Q: The target is the intracellular proteinase inhibitor BsuPI from Sinobaca, possibly just one domain of it.

Target sequence: MRWLAAGFMVIMLFTGCGAAEVEEVESGESSMHTEEWELSGGFDEEEYTWEFDFNNISGEPLDLAFNSGQEINVSIYKEGESEPVYNYADEKVFTQSLKEITIRDGNTRKWEEDVDFDLMEPGNYTISFELLVSEINGTTPEQPIELEDHFSIE

Starting minibinder: EEYDDFDSIIIAPYKKGDKSYIGLLVTYADPDKPPEYRSYEVEEDKNIMENLKEFRKDPENFDYSKLSEKNKEVFKELYEKFPHFFKRLR

Predicted starting complex, target first:
Amino acid sequence: MRWLAAGFMVIMLFTGCGAAEVEEVESGESSMHTEEWELSGGFDEEEYTWEFDFNNISGEPLDLAFNSGQEINVSIYKEGESEPVYNYADEKVFTQSLKEITIRDGNTRKWEEDVDFDLMEPGNYTISFELLVSEINGTTPEQPIELEDHFSIE
Amino acid sequence: EEYDDFDSIIIAPYKKGDKSYIGLLVTYADPDKPPEYRSYEVEEDKNIMENLKEFRKDPENFDYSKLSEKNKEVFKELYEKFPHFFKRLR
Repeated sequence: MRWLAAGFMVIMLFTGCGAAEVEEVESGESSMHTEEWELSGGFDEEEYTWEFDFNNISGEPLDLAFNSGQEINVSIYKEGESEPVYNYADEKVFTQSLKEITIRDGNTRKWEEDVDFDLMEPGNYTISFELLVSEINGTTPEQPIELEDHFSIE
Repeated sequence: EEYDDFDSIIIAPYKKGDKSYIGLLVTYADPDKPPEYRSYEVEEDKNIMENLKEFRKDPENFDYSKLSEKNKEVFKELYEKFPHFFKRLR
């Protein structure tokens, strides 16, 4: 699929915000769910890549509405440090836009990106994911839609 | 139904030269349907993003007096042509 528009089509990169209700279960990835959707996400220590997934399990289409071009945010912190070593929004430009994405039942929307390994010294890390949605099917989420996971670099 | 046809809808104000526009990009779930692009010339409005957000949230009760007559016509056309985006169908 190709996108092109004069002066306009350099629109979209990403936005988001999330809510966490589930205990982390496995190293390298965690998840949470409601009756309508599931979140999962984690960091792959071998590939230096994070992945964040929104899966529609509701039995109907889910319309995700965003109030800007940014759909998600991702931050990685080394244990004991207050500044992130990685933030998804750094060096990205997000346009003013209103966006709606429809995710059909049983479908997953995935976000993923490589992280420069030079940013990752050996140690323990926390990765945080946010889905910056303003409404799902016209309803504002009651809590932020977010997820946190822990991993180590050897 | 038209809902089943859409994959994404993006609306963004932009400027080109001395003129202001609202751009709209629709993509479809059907891979054989090409994306639909539209551009509507508007009069400049510093609050156009906020007006679009309010309009999307409740188009039936939106206060059109905030808009110039030209921009009012554009908002009404967006609502008429893309009801899925502006009416919460669920």

A: Every structure and outcome here is a model's prediction, and none has been measured.

Q: Binder Y14, on the first strand, has no steady target contact. Hypothetically, would Y14D make binding worse or better?

A: Neither, by prediction, so it is dropped. D14 also stays out of contact, which probably explains the tolerance. Elsewhere, binder D5 gains a salt bridge with target R104 and binder L52 meets target L98, to no evident benefit.

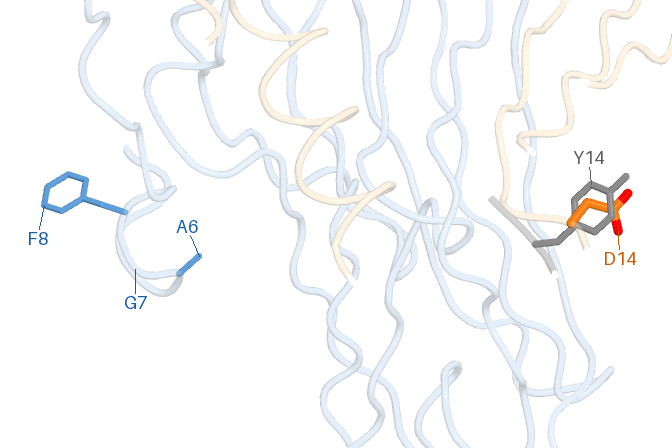
Y14D with target A6, G7 and F8; close-ups show old side chains in gray, new ones in orange and target residues in blue. The close-ups each come from a single predicted structure, whose polar contacts are dashed; the discussion ignores those that don't recur across predictions.

Q: Binder R90, in a loop, forms a salt bridge with target D63 and rests against target N137. Does R90N make the binder stickier?

A: No, it is predicted to be about equally sticky and is not kept. N90 loses both contacts, suggesting that this flexible chain end contributes little.

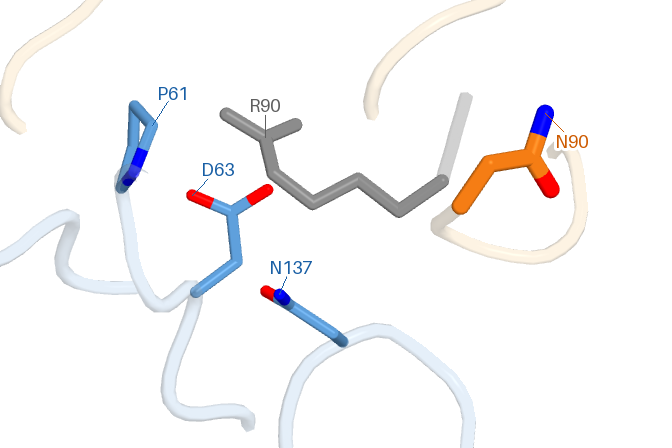
R90N with target P61, D63 and N137.

Q: Binder T27, on the second strand, makes no lasting contact with the target. Does T27S hurt binding?

A: No, computed binding is essentially unchanged, and the starting design stays. Serine makes no contact either, and losing a methyl group outside the interface seems harmless.

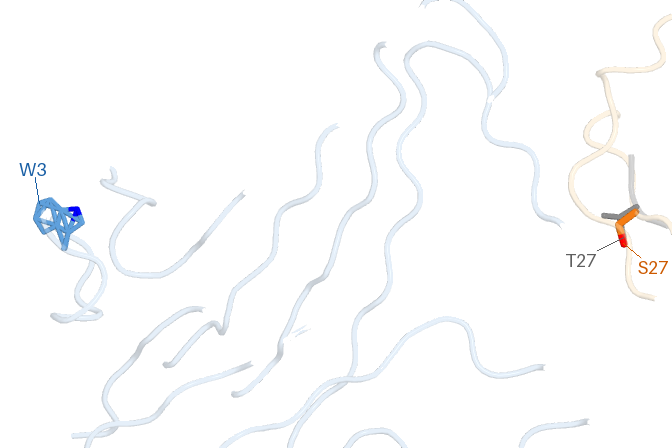
T27S with target W3.

Q: On the binder's first strand, I10 lies against target K99 and A12 against target S97. Is my colleague right that I10P with A12N binds more poorly?

A: Yes, predicted binding is far worse, so both are discarded. The model finds no reliable placement for this variant. Binder residues 9 and 11 pair their backbones with a target strand, and a proline between them could distort that pairing, though A12N may share the blame.

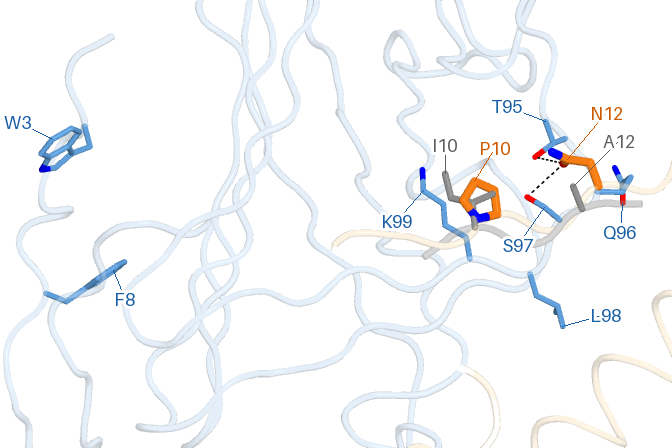
I10P and A12N with target Q96, S97, L98 and K99.

Q: Binder F6, in a loop, grazes target T102, while binder S8, on the first strand, brushes target E100 and I101. Good or bad for binding: F6N with S8K?

A: Bad, the model predicts, and neither is kept. The docking becomes uncertain. Losing an aromatic ring or adding positive charge near target K99 might matter, but such light original contacts explain little.

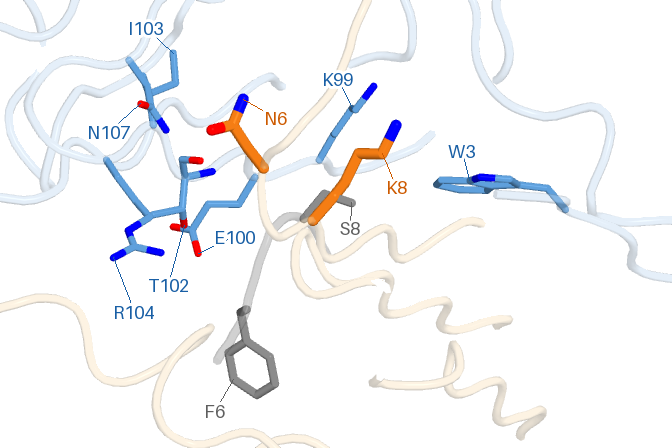
F6N and S8K, laid onto the earlier pose, with target K99, E100, T102 and R104.

Q: Binder I10 lies against target K99, and K16, on the same binder strand, has no steady partner. Would I10T with K16D make binding worse or better?

A: Better, by prediction, and this variant becomes the working design. T10 only skims target S97, L98 and K99, while D16 remains out of contact. Threonine keeps the branched shape that suits strands and is more polar, which may fit beside a lysine. K16D also shifts the overall charge, so neither substitution can take the credit alone.

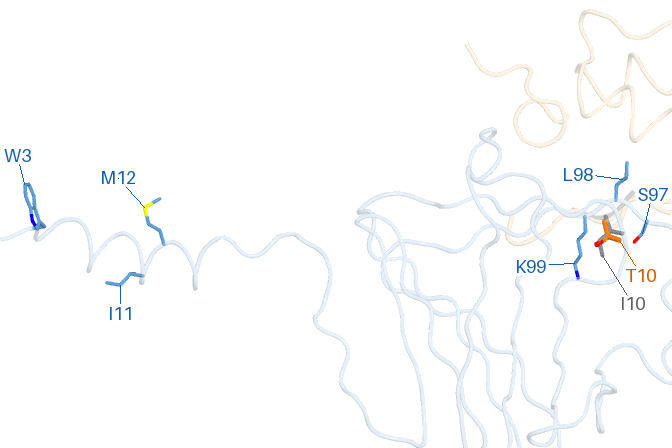
I10T with target S97, L98 and K99.

Q: Binder L52, on the first helix, touches target L98, and binder F85, in a loop, covers target L98, K99 and E100. Do L52M and F85M make it stickier?

A: No, it is predicted to be far less sticky, and both are rejected. No dependable bound arrangement emerges. Two flexible methionines may fail to reproduce the firm hydrophobic surface around target L98, though their effects cannot be separated.

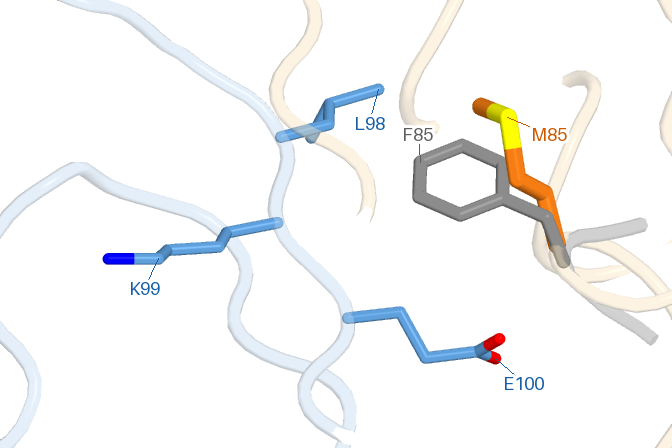
F85M, laid onto the earlier pose, with target L98, K99 and E100.

Q: Binder S8 now sits against target I101. Does S8E hurt binding?

A: No, modelled binding is essentially unchanged, so serine stays. E8 still touches target I101 and forms a salt bridge with target R109, but it also approaches negatively charged target E71. Attraction and repulsion may cancel. Binder R56 additionally picks up target L98.

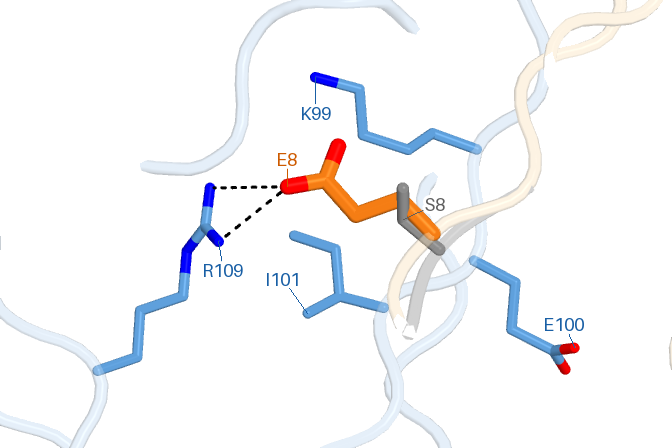
S8E with target K99, E100, I101 and R109.

Q: Binder M49, on the first helix, lies across target Q96, S97 and L98. My colleague thinks M49F binds more poorly than the working design. Is that true?

A: No, it is predicted to bind more strongly, and M49F joins the working design. F49 touches the same residues, and binder R56 gains contact with target L98. A broad, rigid ring probably covers this stretch more snugly than methionine does.

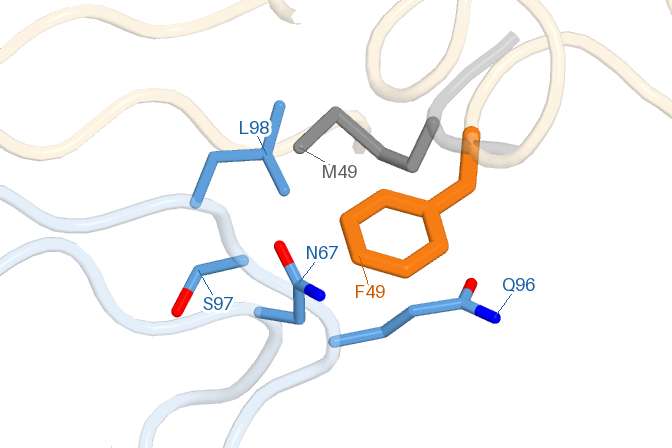
M49F with target N67, Q96, S97 and L98.

Q: Binder P13, on the first strand, only just reaches target Q96. Good or bad for binding: P13L?

A: Bad, in the prediction, so proline stays. L13 nestles against target Q96 and forms a backbone hydrogen bond with it, while binder T10 settles onto target K99. These gains don't explain the decline; perhaps proline's rigidity helps shape the strand.

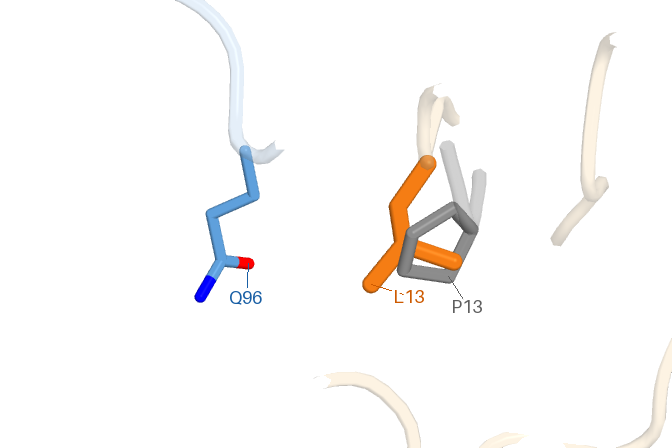
P13L with target Q96.

Q: Binder K53, on the first helix, contacts target N67 and L98. Would K53R make binding worse or better?

A: Worse, by prediction, and it is dropped. R53 keeps both partners, and binder D7 even gains a salt bridge with target R104. The contacts offer no clear cause, although arginine's bulkier tip may fit less well.

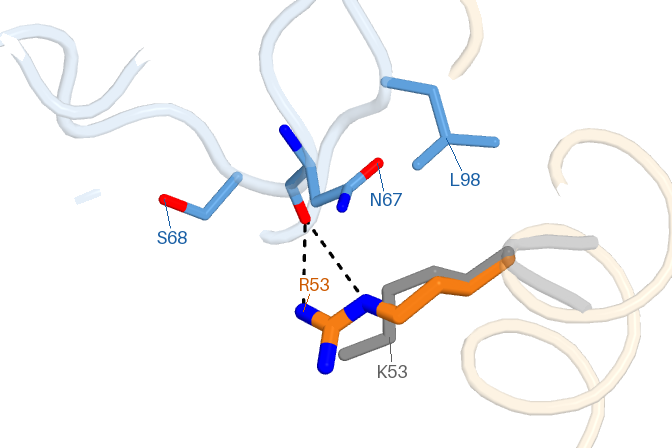
K53R, with the old binder laid onto the new pose, beside target N67, S68 and L98.

Q: Binder S8 brushes target E100 and I101, and binder I9 pairs its backbone with target E100. Do S8E and I9R together make it stickier?

A: No, predicted stickiness is about the same, and the pair is not kept. E8 again touches target I101 and sits between attractive R109 and repulsive E71. R9 keeps the backbone bond, lies against target E100, forms salt bridges with target D63 and E100, and hydrogen-bonds to target T102. Binder R56 also bonds to target N67. The cost of removing these charges from water may offset the new bonds.

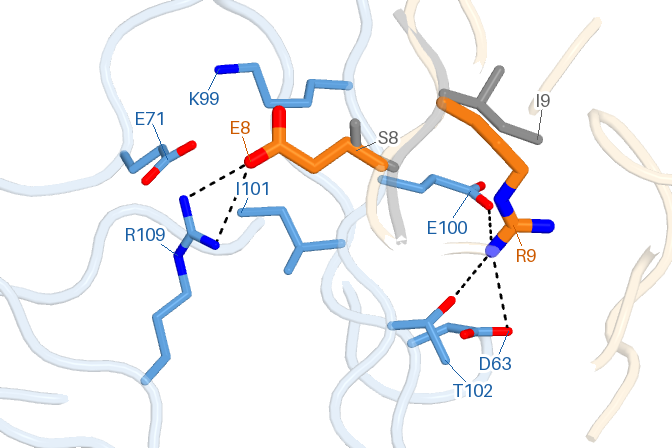
S8E and I9R with target D63, E71, E100, T102 and R109.

Q: Back at binder K53, which touches target N67 and L98, does K53N hurt binding?

A: Yes, it hurts predicted binding, so lysine stays. N53 retains target L98 but loses N67, and binder R88 loses its salt bridge with target E135. Since arginine also fares worse, this site seems to prefer lysine's combination of reach and slimness.

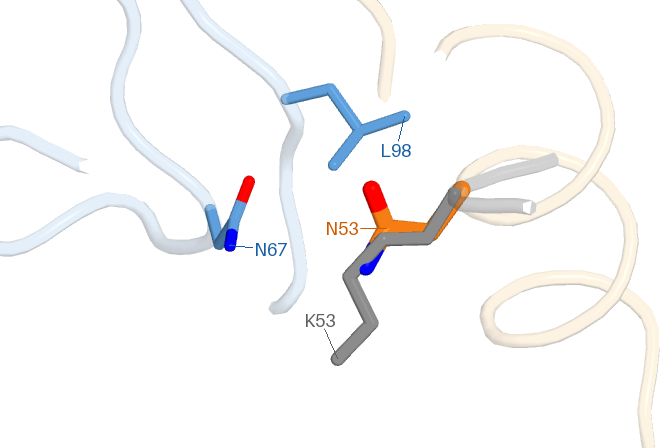
K53N with target N67 and L98.

Q: Binder I9 pairs with target E100 through the backbone. Binder R56, on the first helix, touches target L98 and forms a salt bridge with E100. Does I9A with R56K bind more poorly, as my colleague suspects?

A: Yes, far more poorly in the model, and the pair is discarded. The binder has no convincing docked position. Alanine can still make backbone bonds, but it favors strands less and fills less space. The shorter lysine could also contribute.

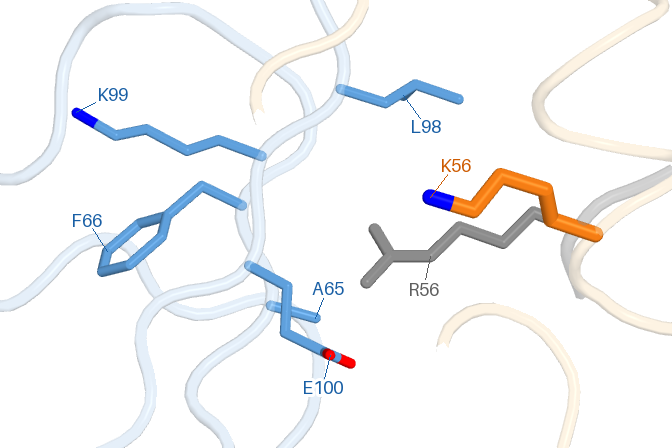
R56K, laid onto the earlier pose, with target L98, K99 and E100.

Q: Binder K53 meets target N67 and L98, and binder R56 meets target L98 and E100. Good or bad for binding: K53I with R56M?

A: Bad, by a large predicted margin, so neither stays. Both new side chains touch target L98, but the N67 contact and E100 salt bridge disappear, and binder F85 loses target L98. Hydrophobic contact alone apparently cannot replace long side chains with charged tips.

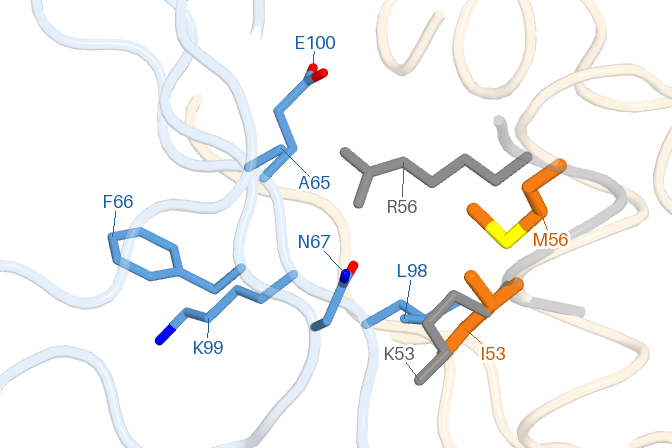
K53I and R56M with target N67, L98 and E100.

Q: Binder F49 covers target Q96, S97 and L98, and binder R88, in a loop, forms salt bridges with target E100 and E135. Would F49L with R88K be worse or better?

A: Worse, by prediction, and both are dropped. L49 keeps the same partners. K88 retains target E135 and touches G138, while binder R90 meets target N137. However, binder residues 56 and 88 both lose their salt bridges with target E100. That loss, the missing ring, or both could be responsible.

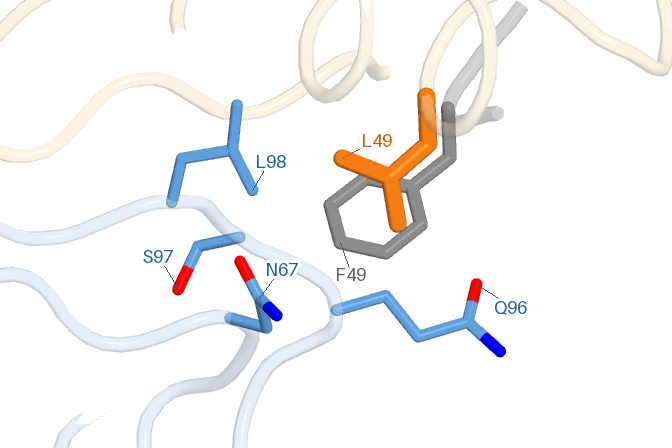
F49L with target N67, Q96, S97 and L98.

Q: Binder I9 has its backbone bond to target E100, and binder R56 contacts target L98 and E100. Do I9R and R56K together make it stickier?

A: Yes, it is predicted to be stickier and becomes the working design. R9 keeps the backbone bond, adds salt bridges with target D63 and E100, and hydrogen-bonds to target T102. K56 lies against target L98 and E100, preserving the salt bridge. Binder R88 trades target E135 for D63 and N137, binder T10 meets target K99, and binder F85 leaves target L98 and E100.

Neither substitution brings a gain with its earlier partner, and neither is tested alone. Lysine may leave room for R9 around target E100.

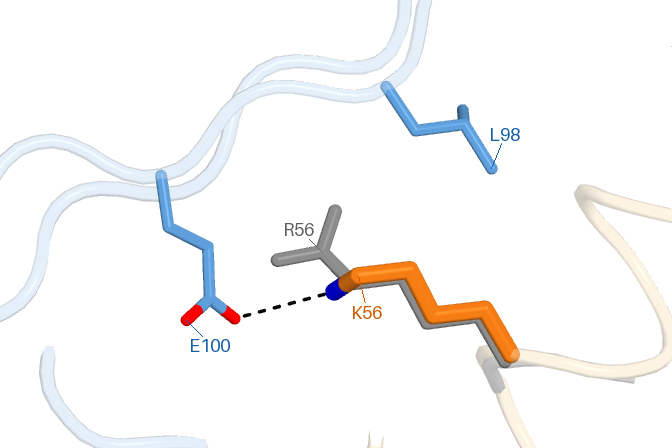
R56K, with the old binder laid onto the new pose, beside target L98 and E100.

Q: Which design is best overall?

A: This last variant, carrying I9R, I10T, K16D, M49F and R56K. It is predicted to bind far better than the start, with a confidently modelled interface.

Final sequence: EEYDDFDSRTIAPYKDGDKSYIGLLVTYADPDKPPEYRSYEVEEDKNIFENLKEFKKDPENFDYSKLSEKNKEVFKELYEKFPHFFKRLR

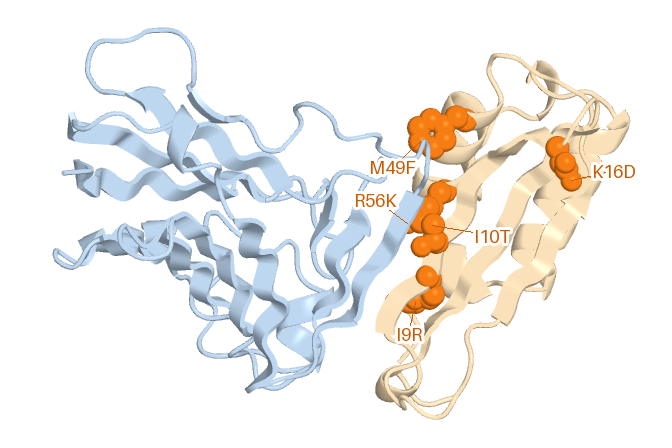
The final complex, with the target pale blue, the binder pale orange and side chains that differ from the start as orange spheres.

Q: What does this target want from a binder?

A: The predictions favor an intact strand pairing, with binder residues 7, 9 and 11 bonded to the backbone of target T102, E100 and L98. Binder T10 and A12 sit against target K99 and S97.

Around target L98, they favor an aromatic ring at binder position 49 and a slender lysine at 53 that also reaches target N67. Acidic target D63 and E100 suit positive partners, best supplied here by binder R9 and K56 together, with R88 alongside.

They disfavor replacing binder P13 with leucine or K53 with arginine or asparagine. Variants that put proline inside the paired strand, shrink position 9, swap L52 and F85 for methionines, or strip the charges from 53 and 56 fare especially poorly, although each involves two substitutions. Extra contacts alone do not guarantee better predicted binding.